The target is a flagellar basal body rod protein from Desulfovibrionaceae.

Target sequence: MVSTMDTALSALNAFSVDMAVTANNIANANTEEFNPSRVILEERPDMGGVAVQDIQEMDVQAALVETIRPELNEATGLMEQSSVMVEASGTDIATETVNMIMNQRAFEANAAVVRTQDEMIGQFMDEMV

Starting minibinder sequence: NILESNYKLFKAIPPKLEEALKKNGEKVKKKKDEEVEEVVKAIELAIEAIEEIMEILDELIND

Co-folded model of the target and the binder:
């Protein structure tokens, strides 16, 4: 059985996780070889609202970019700077930015529900399961 | 408590975003790359969004 408060709290948690994943993708938008993750949400069958079902890495084939990395020089045994080709970040910054804004607004909407329920001093009754 | 757990999660994010902002800001100064400028703007937006959410969580926890 489900209450409005429980539904709103579940949504707050789900959007919080989504925002955290989105922020991590944004932070790594210029990190070579980075594969962004996405949050899979599900509707909870017995409690209502949404919950995090899974967090999956997106298999994005990004363009190759040249970078300088230390490599072992076998002749000297010393590390030397070398040019190698690596994948750029798989993050789509425009998509992540939109997702951040949407999650923030969804979070704020559910926070307003929680605030309203709290002010009513718990007059809502939780239904028995 | 879910609200407190979420607050702790978000508390760790802004330092990571600030570090990324510093790195990308240095690239903008060097190359004036339009794509890097978009990343910087997105990081700034993300920091602001996270900080606003943290204020909301703090209000809900202490209410």
């Amino acid at each position: 059985m489900v209450s409005t408060m429980d539904t709103a709290l579940s949504a707050l948690n789900a959007f919080s996780v989504d925002m955290a994943v989105t922020a991590n993708n944004i932070a790594n938008a210029n990190t070579e070889e980075f594969n962004p993750s996405r949050v899979i949400l599900e509707e909870r069958p017995d409690m209502g609202g949404v919950a995090v079902q899974d967090i999956q890495e997106m298999d994005v084939q990004a363009a190759l970019v040249e970078t300088i990395r230390p490599e072992l020089n076998e002749a000297t045994g010393l590390m030397e700077q070398s040019s190698v080709m690596v994948e750029a970040s798989g993050t789509d910054i425009a998509t992540e930015t939109v997702n951040m804004i949407m999650n923030q607004r969804a979070f704020e909407a559910n926070a307003a529900v929680v605030r309203t329920q709290d002010e009513m001093i718990g007059q809502f009754m939780d239904e028995m399961v | 408590n879910i609200l407190e757990s979420n607050y702790k999660l978000f508390k760790a994010i802004p330092p990571k975003l600030e570090e990324a902002l510093k790195k990308n800001g240095e690239k903008v100064k060097k190359k004036k790359d339009e794509e890097v400028e978009e990343v910087v703007k997105a990081i700034e937006l993300a920091i602001e969004a996270i900080e606003e959410i943290m204020e909301i969580l703090d209000e809900l926890i202490n209410d």

All structures and binding outcomes here are computed predictions, not measurements.

## Mutant 1: F10L

Judged against the starting design, F10L is predicted to improve binding. In the binder's first helix, F10 lies against target S16 and M19; leucine keeps both and adds A20. Binder N6, L9 and A46 also gain contacts, with target N13, V17 and M100 respectively. Replacing the rigid ring with a smaller aliphatic group may let the helices settle more closely. This mutant becomes the template, the best design so far, on which further mutations are made.

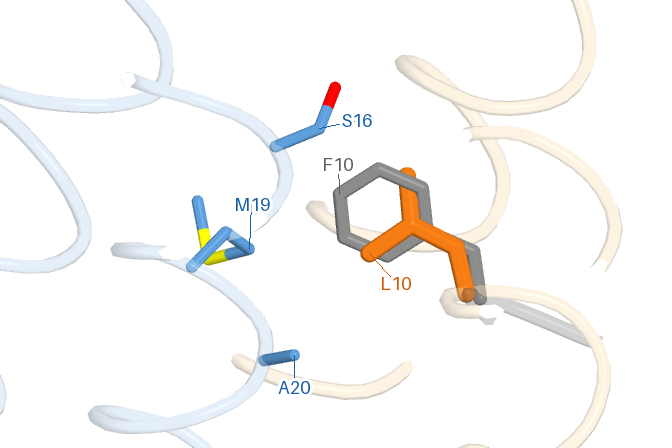
F10L beside target S16, M19 and A20, with the old side chain in gray, the new one in orange and target residues in blue. Throughout, dashed lines are the polar contacts of just the one model drawn; some don't hold up in repeat predictions, and the text doesn't count them.

## Mutant 2: V39I, I50R, I53L

With V39I, I50R and I53L in the second helix, interaction with the target is predicted to be disfavoured. I39 extends valine's contact with target A29 to N30 and I93, and L53 keeps target M19, Q104 and F107. R50, however, only grazes target M19, which isoleucine packed against. A charge at this nonpolar site is a plausible cost, though the mutations are not tested separately.

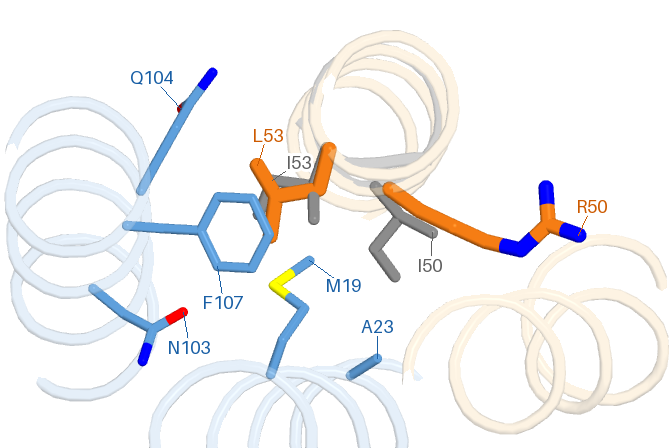
I53L and I50R with target M19, A23, N103, Q104 and F107.

## Mutant 3: L17E, I56W

Together, L17E and I56W greatly weaken predicted binding, leaving no reliable model of the complex. In the template, first-helix L17 covers target A23 and A27, and second-helix I56 meets target F107. Glutamate would put a charge against methyl groups, while tryptophan may be too bulky; either could be responsible.

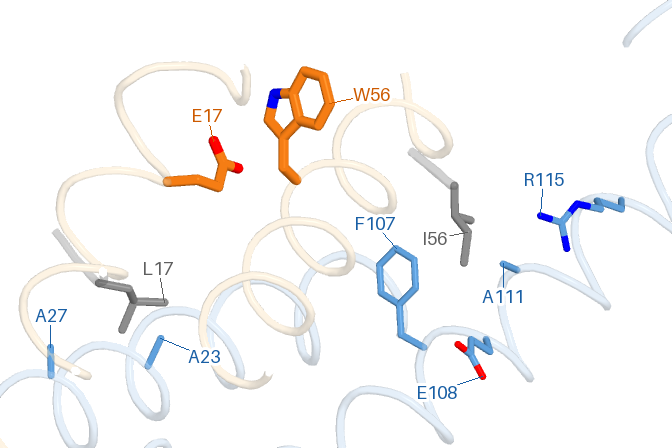
I56W and L17E laid onto the template's pose, with target A23, A27, F107, E108, A111 and R115.

## Mutant 4: K27V

The K27V mutant's predicted affinity is about the same as the template's. Binder K27, in the first helix, only brushes target N30, and valine makes no lasting contact. So marginal an interaction appears dispensable, and the template is kept.

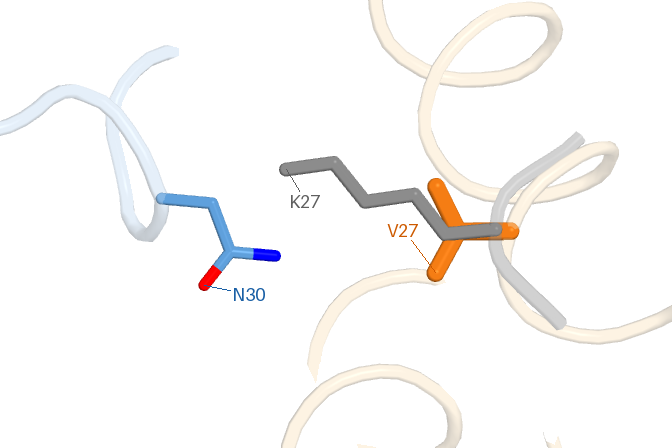
K27V near target N30.

## Mutant 5: L9F, L57M

The pair L9F and L57M counts as a setback for predicted binding. First-helix L9 touches target V17 and A20, but phenylalanine retains only A20. In the second helix, M57 meets target F107 as leucine did. Binder N6 gains a hydrogen bond to target N13, while binder L10 loses target M19. Poorer nonpolar packing along the first helix may outweigh the new bond.

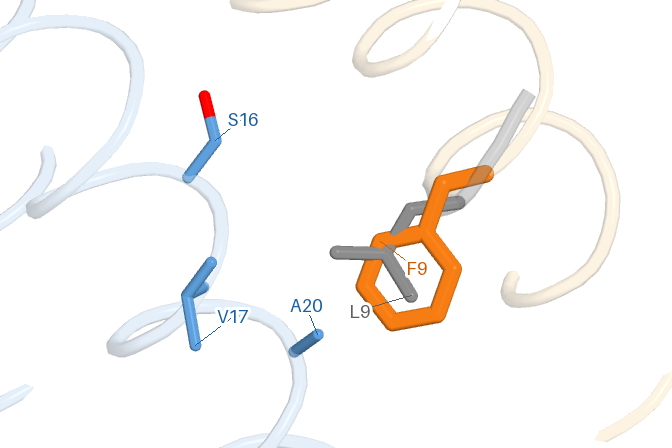
L9F with target S16, V17 and A20.

## Mutant 6: A46Q

For A46Q, the computed verdict is a loss. Second-helix A46 touches only target M100; glutamine adds target A23 and I26 and hydrogen-bonds to the backbone of M19. Yet binder L10 and I50 both lose their packing on that methionine, despite gains near the binder's ends. The longer, polar side chain seems to make its contacts at its neighbours' expense.

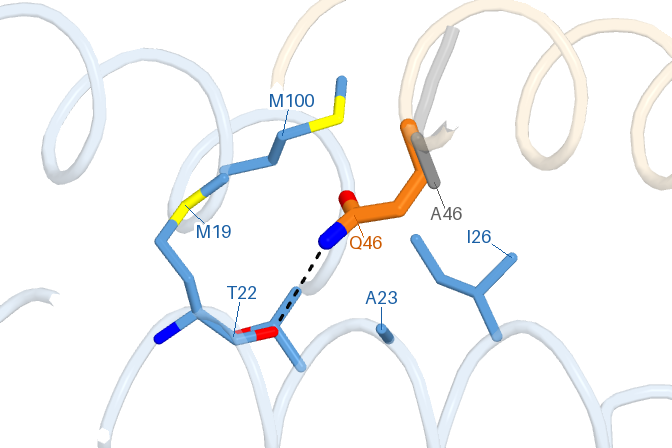
A46Q among target M19, T22, A23, I26 and M100.

## Mutant 7: A20Y, I50V, I53T

Relative to the template, A20Y, I50V and I53T confer diminished binding in the prediction. First-helix Y20 keeps alanine's contact with target A27 and adds a hydrogen bond to N30. In the second helix, V50 switches from target M19 to M100, and T53 keeps M19 and F107 but loses Q104. Binder L10 also loses target M19. Thinner cover of this methionine, or a hydroxyl in nonpolar surroundings, could explain the decline.

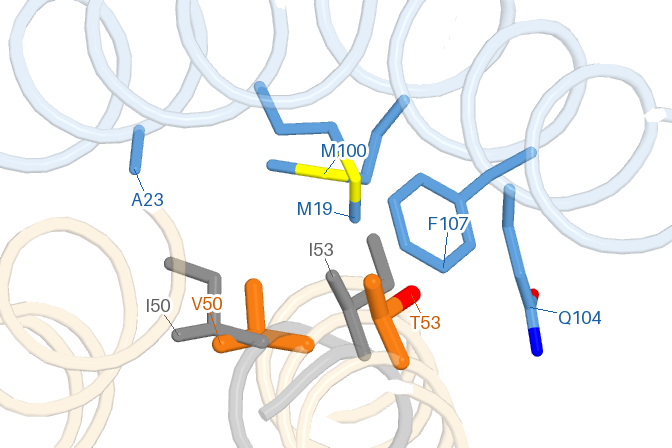
I53T and I50V with target M19, A23, M100, Q104 and F107.

## Mutant 8: L45R

Under L45R, the modelled interaction is strongly disfavoured, and no dependable binding arrangement emerges. Second-helix L45 touches target T97 and M100 only lightly, so lost contacts alone hardly account for this. More likely, the largely nonpolar surface beside it cannot accommodate a long, charged side chain.

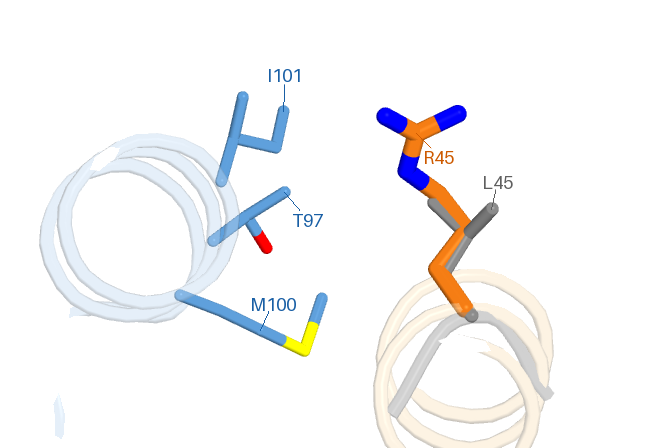
L45R laid onto the template's pose, with target T97, M100 and I101.

## Mutant 9: E52D

E52D leaves predicted binding essentially as it is. Second-helix E52 hydrogen-bonds to target Q104 but lies close to the like-charged target E108. The shorter aspartate keeps the bond and avoids that close approach, with no evident benefit. The template retains glutamate.

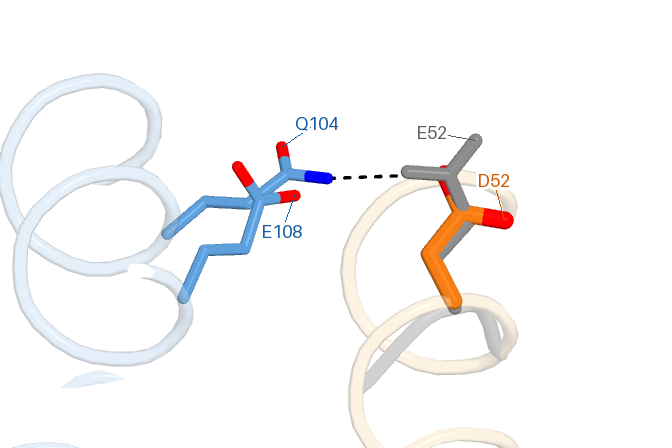
E52D with target Q104 and E108.

## Mutant 10: A20M, A42S, L45S

With A20M, A42S and L45S, predicted affinity is far lower, and the binder cannot be placed with confidence. In the template, binder A20 rests on target A27, A42 on target I93, and L45 lightly on target T97 and M100. The two serines make the second helix's binding face more polar, and methionine may crowd the first helix's alanine contact. Their separate effects are unknown.

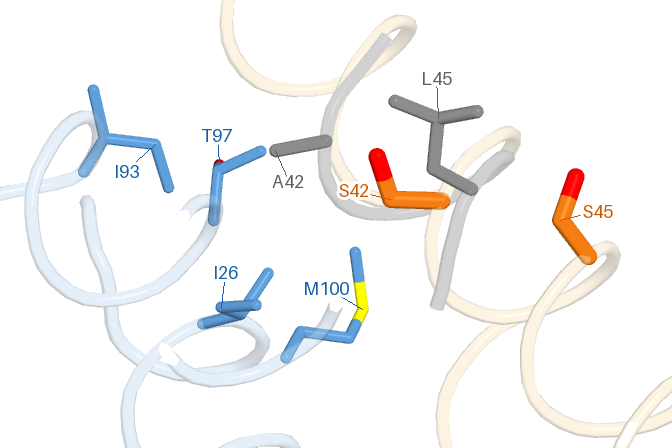
A42S and L45S laid onto the template's pose, with target I26, I93, T97 and M100.

## Mutant 11: I13A, V39I, I53V

The combination of I13A, V39I and I53V is an advance in predicted binding. First-helix A13 gives up isoleucine's contact with target A20 and just skims A23. Second-helix I39 adds target N30 and I93 to A29, while V53 keeps target M19 and F107 but releases Q104. Elsewhere, binder L17 gains target I26, binder A49 gains target Q104, and binder I50 moves from target M19 to M100.

Two smaller side chains may allow a snugger fit overall. V39I makes the same contacts in the weaker mutant 2, so those alone do not ensure a gain. All three mutations enter the template.

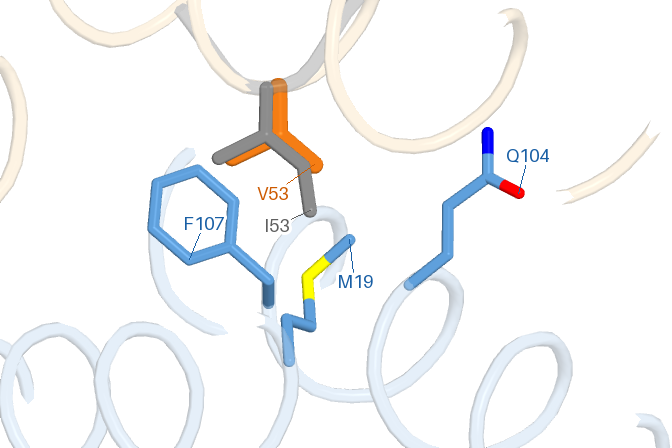
I53V with target M19, Q104 and F107.

## Mutant 12: E38A, I43L, I50V

For E38A, I43L and I50V, the computed verdict is neutral. All lie in the second helix. A38 loses only glutamate's glancing contact with target I93, L43 still meets target I26, and V50 still meets target M100. The conservative replacements appear to do the same work as the isoleucines, and the template stands.

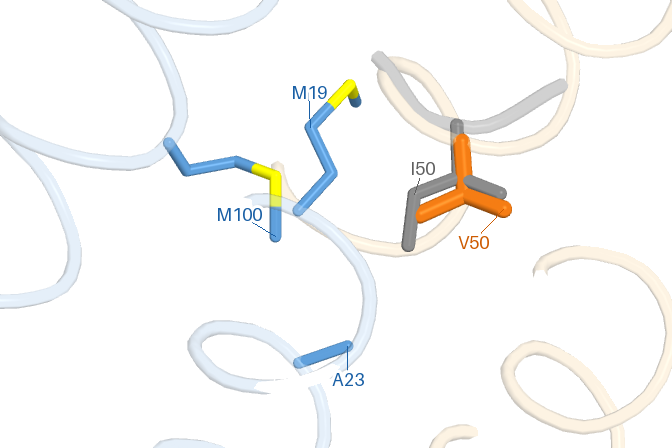
I50V with target M19, A23 and M100.

## Mutant 13: A20V, L60F

Compared with the template, A20V and L60F are expected to reduce binding. V20 touches target A27 just as alanine did. Near the end of the second helix, F60 exchanges leucine's contact with target V114 for L12, A111 and R115, while binder I43 loses target I26. Extra bulk at either site may disturb the seating of the helices.

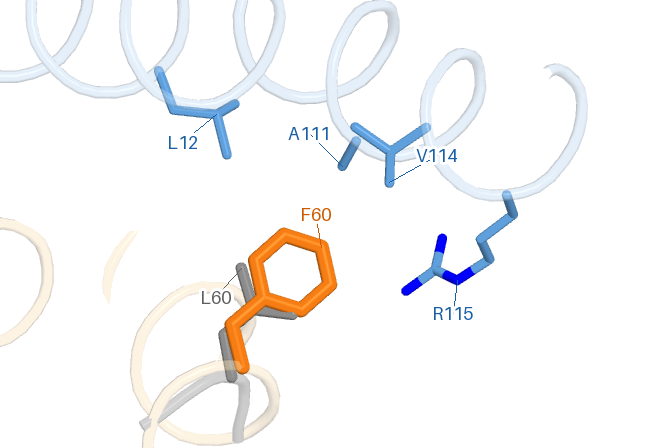
L60F with target L12, A111, V114 and R115.

## Mutant 14: V40I

With V40I, the predicted interaction is strongly disfavoured, and no trustworthy complex is obtained. Second-helix V40 has no stable contact with the target, so the interface does not explain this result. The extra methyl group might upset packing within the binder itself.

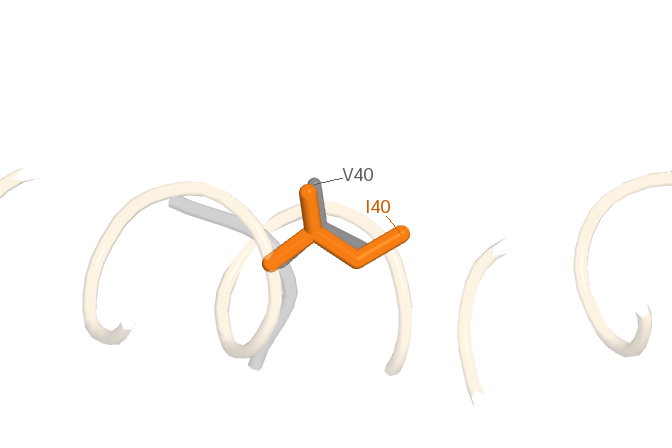
V40I laid onto the template's pose, with no target residue close enough to be drawn.

## Mutant 15: L45I, E52D

L45I with E52D leaves modelled binding about unchanged. Binder L45 now packs against target T97, M100 and I101; isoleucine keeps T97 and I101. Binder D52 again preserves the hydrogen bond to target Q104 while avoiding E108. Unlike arginine, isoleucine maintains the nonpolar character of position 45, which probably explains why it is tolerated. Neither mutation is carried forward.

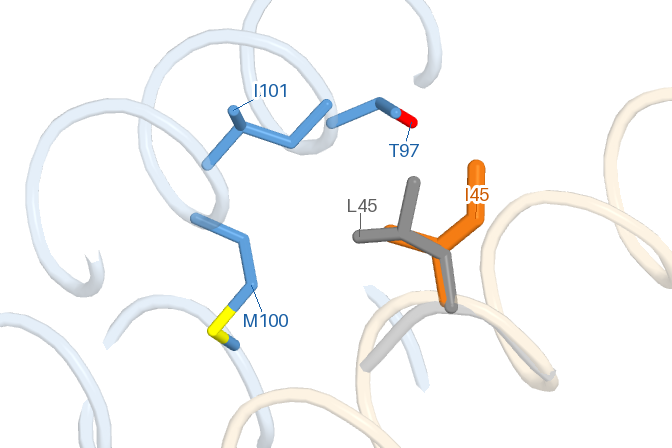
L45I with target T97, M100 and I101.

## Mutant 16: L45I, A49I, I50L

With L45I, A49I and I50L, predicted affinity falls far below the template's. The binder shifts, and all three second-helix positions leave target M100. I45 only grazes target Q104 and E108, I49 moves to F107 and E108, and L50 moves to F107. Binder L10 also loses target M19. Since L45I is tolerated in mutant 15 and position 50 accepts valine, crowding at position 49 is the likeliest cause, though it is not isolated.

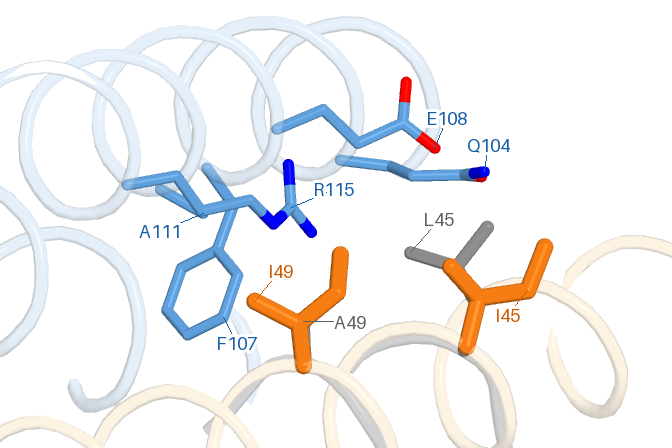
A49I and L45I, with the old binder laid onto the new pose, near target Q104, F107, E108, A111 and R115.

## Mutant 17: L3K

L3K is a step backward for predicted binding. At the start of the first helix, binder L3 packs against target L9, whereas lysine finds no steady partner. Its charged tip presumably prefers water, leaving this end of the binder without its hydrophobic anchor.

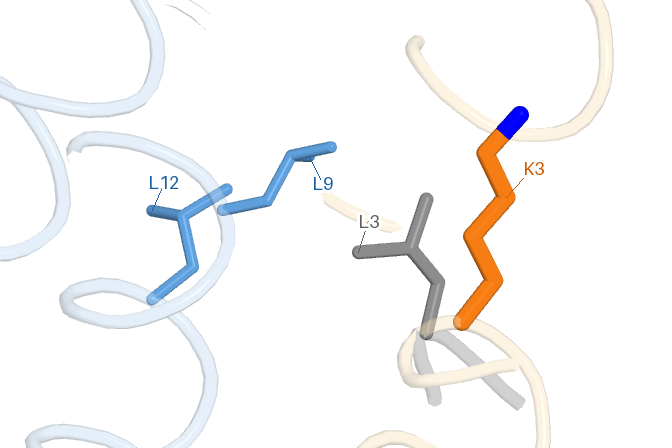
L3K near target L9 and L12.

## Mutant 18: D63S

For D63S, the computed verdict is a gain. The binder's terminal D63 makes no consistent contact in the template, and in the starting design it lies near the like-charged target D118. Serine removes the side-chain charge and hydrogen-bonds to D118, plausibly turning a repulsion into an attraction. The mutation joins the template.

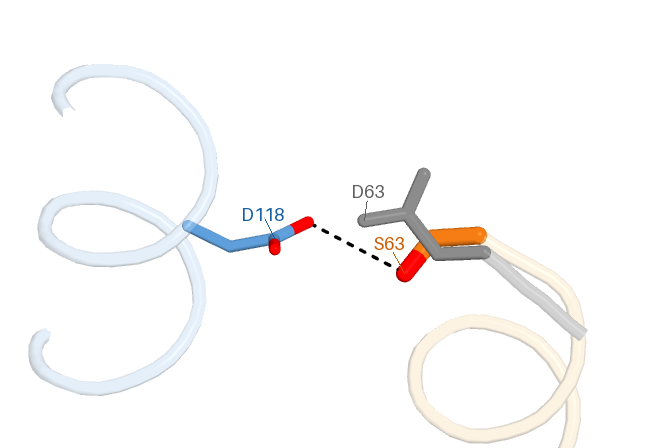
D63S with target D118.

## Mutant 19: I2S, E35R

Judged against the template, I2S and E35R confer improved binding in the prediction. In the N-terminal loop, S2 gives up isoleucine's contact with target N13. Second-helix E35 has no regular partner, but arginine reaches the backbone of target A29 and forms a hydrogen bond. Binder A46 loses target M100. The new bond is a plausible source of the gain, although neither mutation is tested alone. Both are retained.

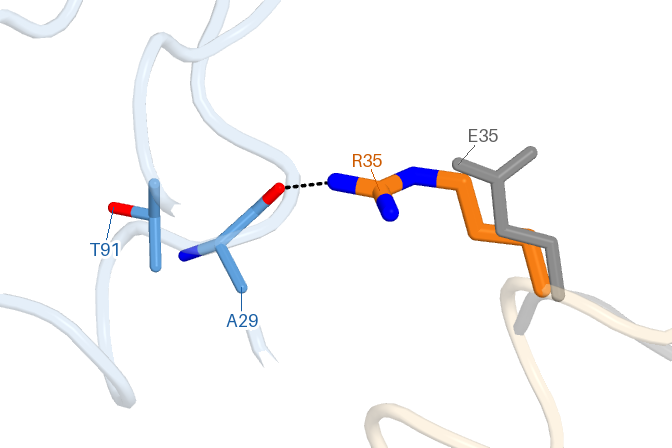
E35R with target A29 and T91.

## What the predictions favour

Mutant 19 is the best design overall. It carries I2S, F10L, I13A, E35R, V39I, I53V and D63S, has a confidently modelled interface, and is predicted to bind far better than the starting design.

Final sequence: NSLESNYKLLKAAPPKLEEALKKNGEKVKKKKDERVEEIVKAIELAIEAIEEVMEILDELINS

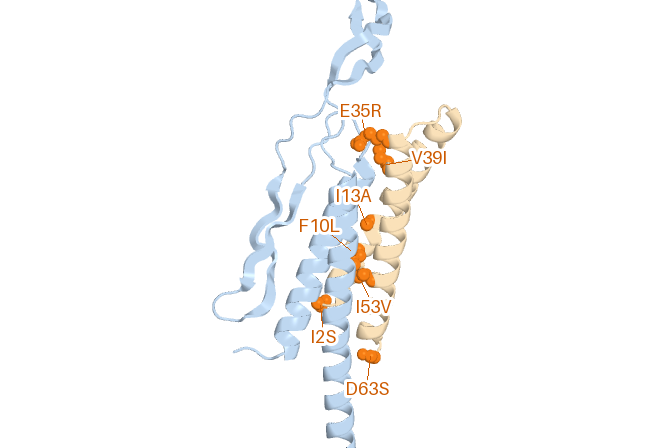
The final complex, with the target in pale blue, the binder in pale orange and side chains that differ from the start as orange spheres.

The predictions favour two helices presenting mostly aliphatic side chains of modest size. On the binder's first helix, leucines at 3, 9, 10 and 17 cover the target from L9 to A27, including M19. On the second, I39 and I43 meet target A29 and I26; L45 and I50 meet the patch around target M100; V53, I56 and L57 surround target F107; and L60 reaches target V114. Alanine suits binder positions 13, 20, 42, 46 and 49, where space may be limited.

Polar groups are favoured mainly at the margins: binder N24 bonds to target N30, R35 to the backbone of target A29, and S63 to target D118, while binder E59 forms a salt bridge with target R115. Either acidic residue serves at binder position 52, opposite target Q104.

The predictions argue against charge at binder positions 3 and 45, aspartate at 63, glutamine at 46 and isoleucine at 40. Evidence from combined mutations also cautions against charge at 17 and 50, aromatic rings at 9, 56 and 60, and larger residues at 20 and 49. Above all, they favour a close fit of both helices over added bulk that wins local contacts while displacing others.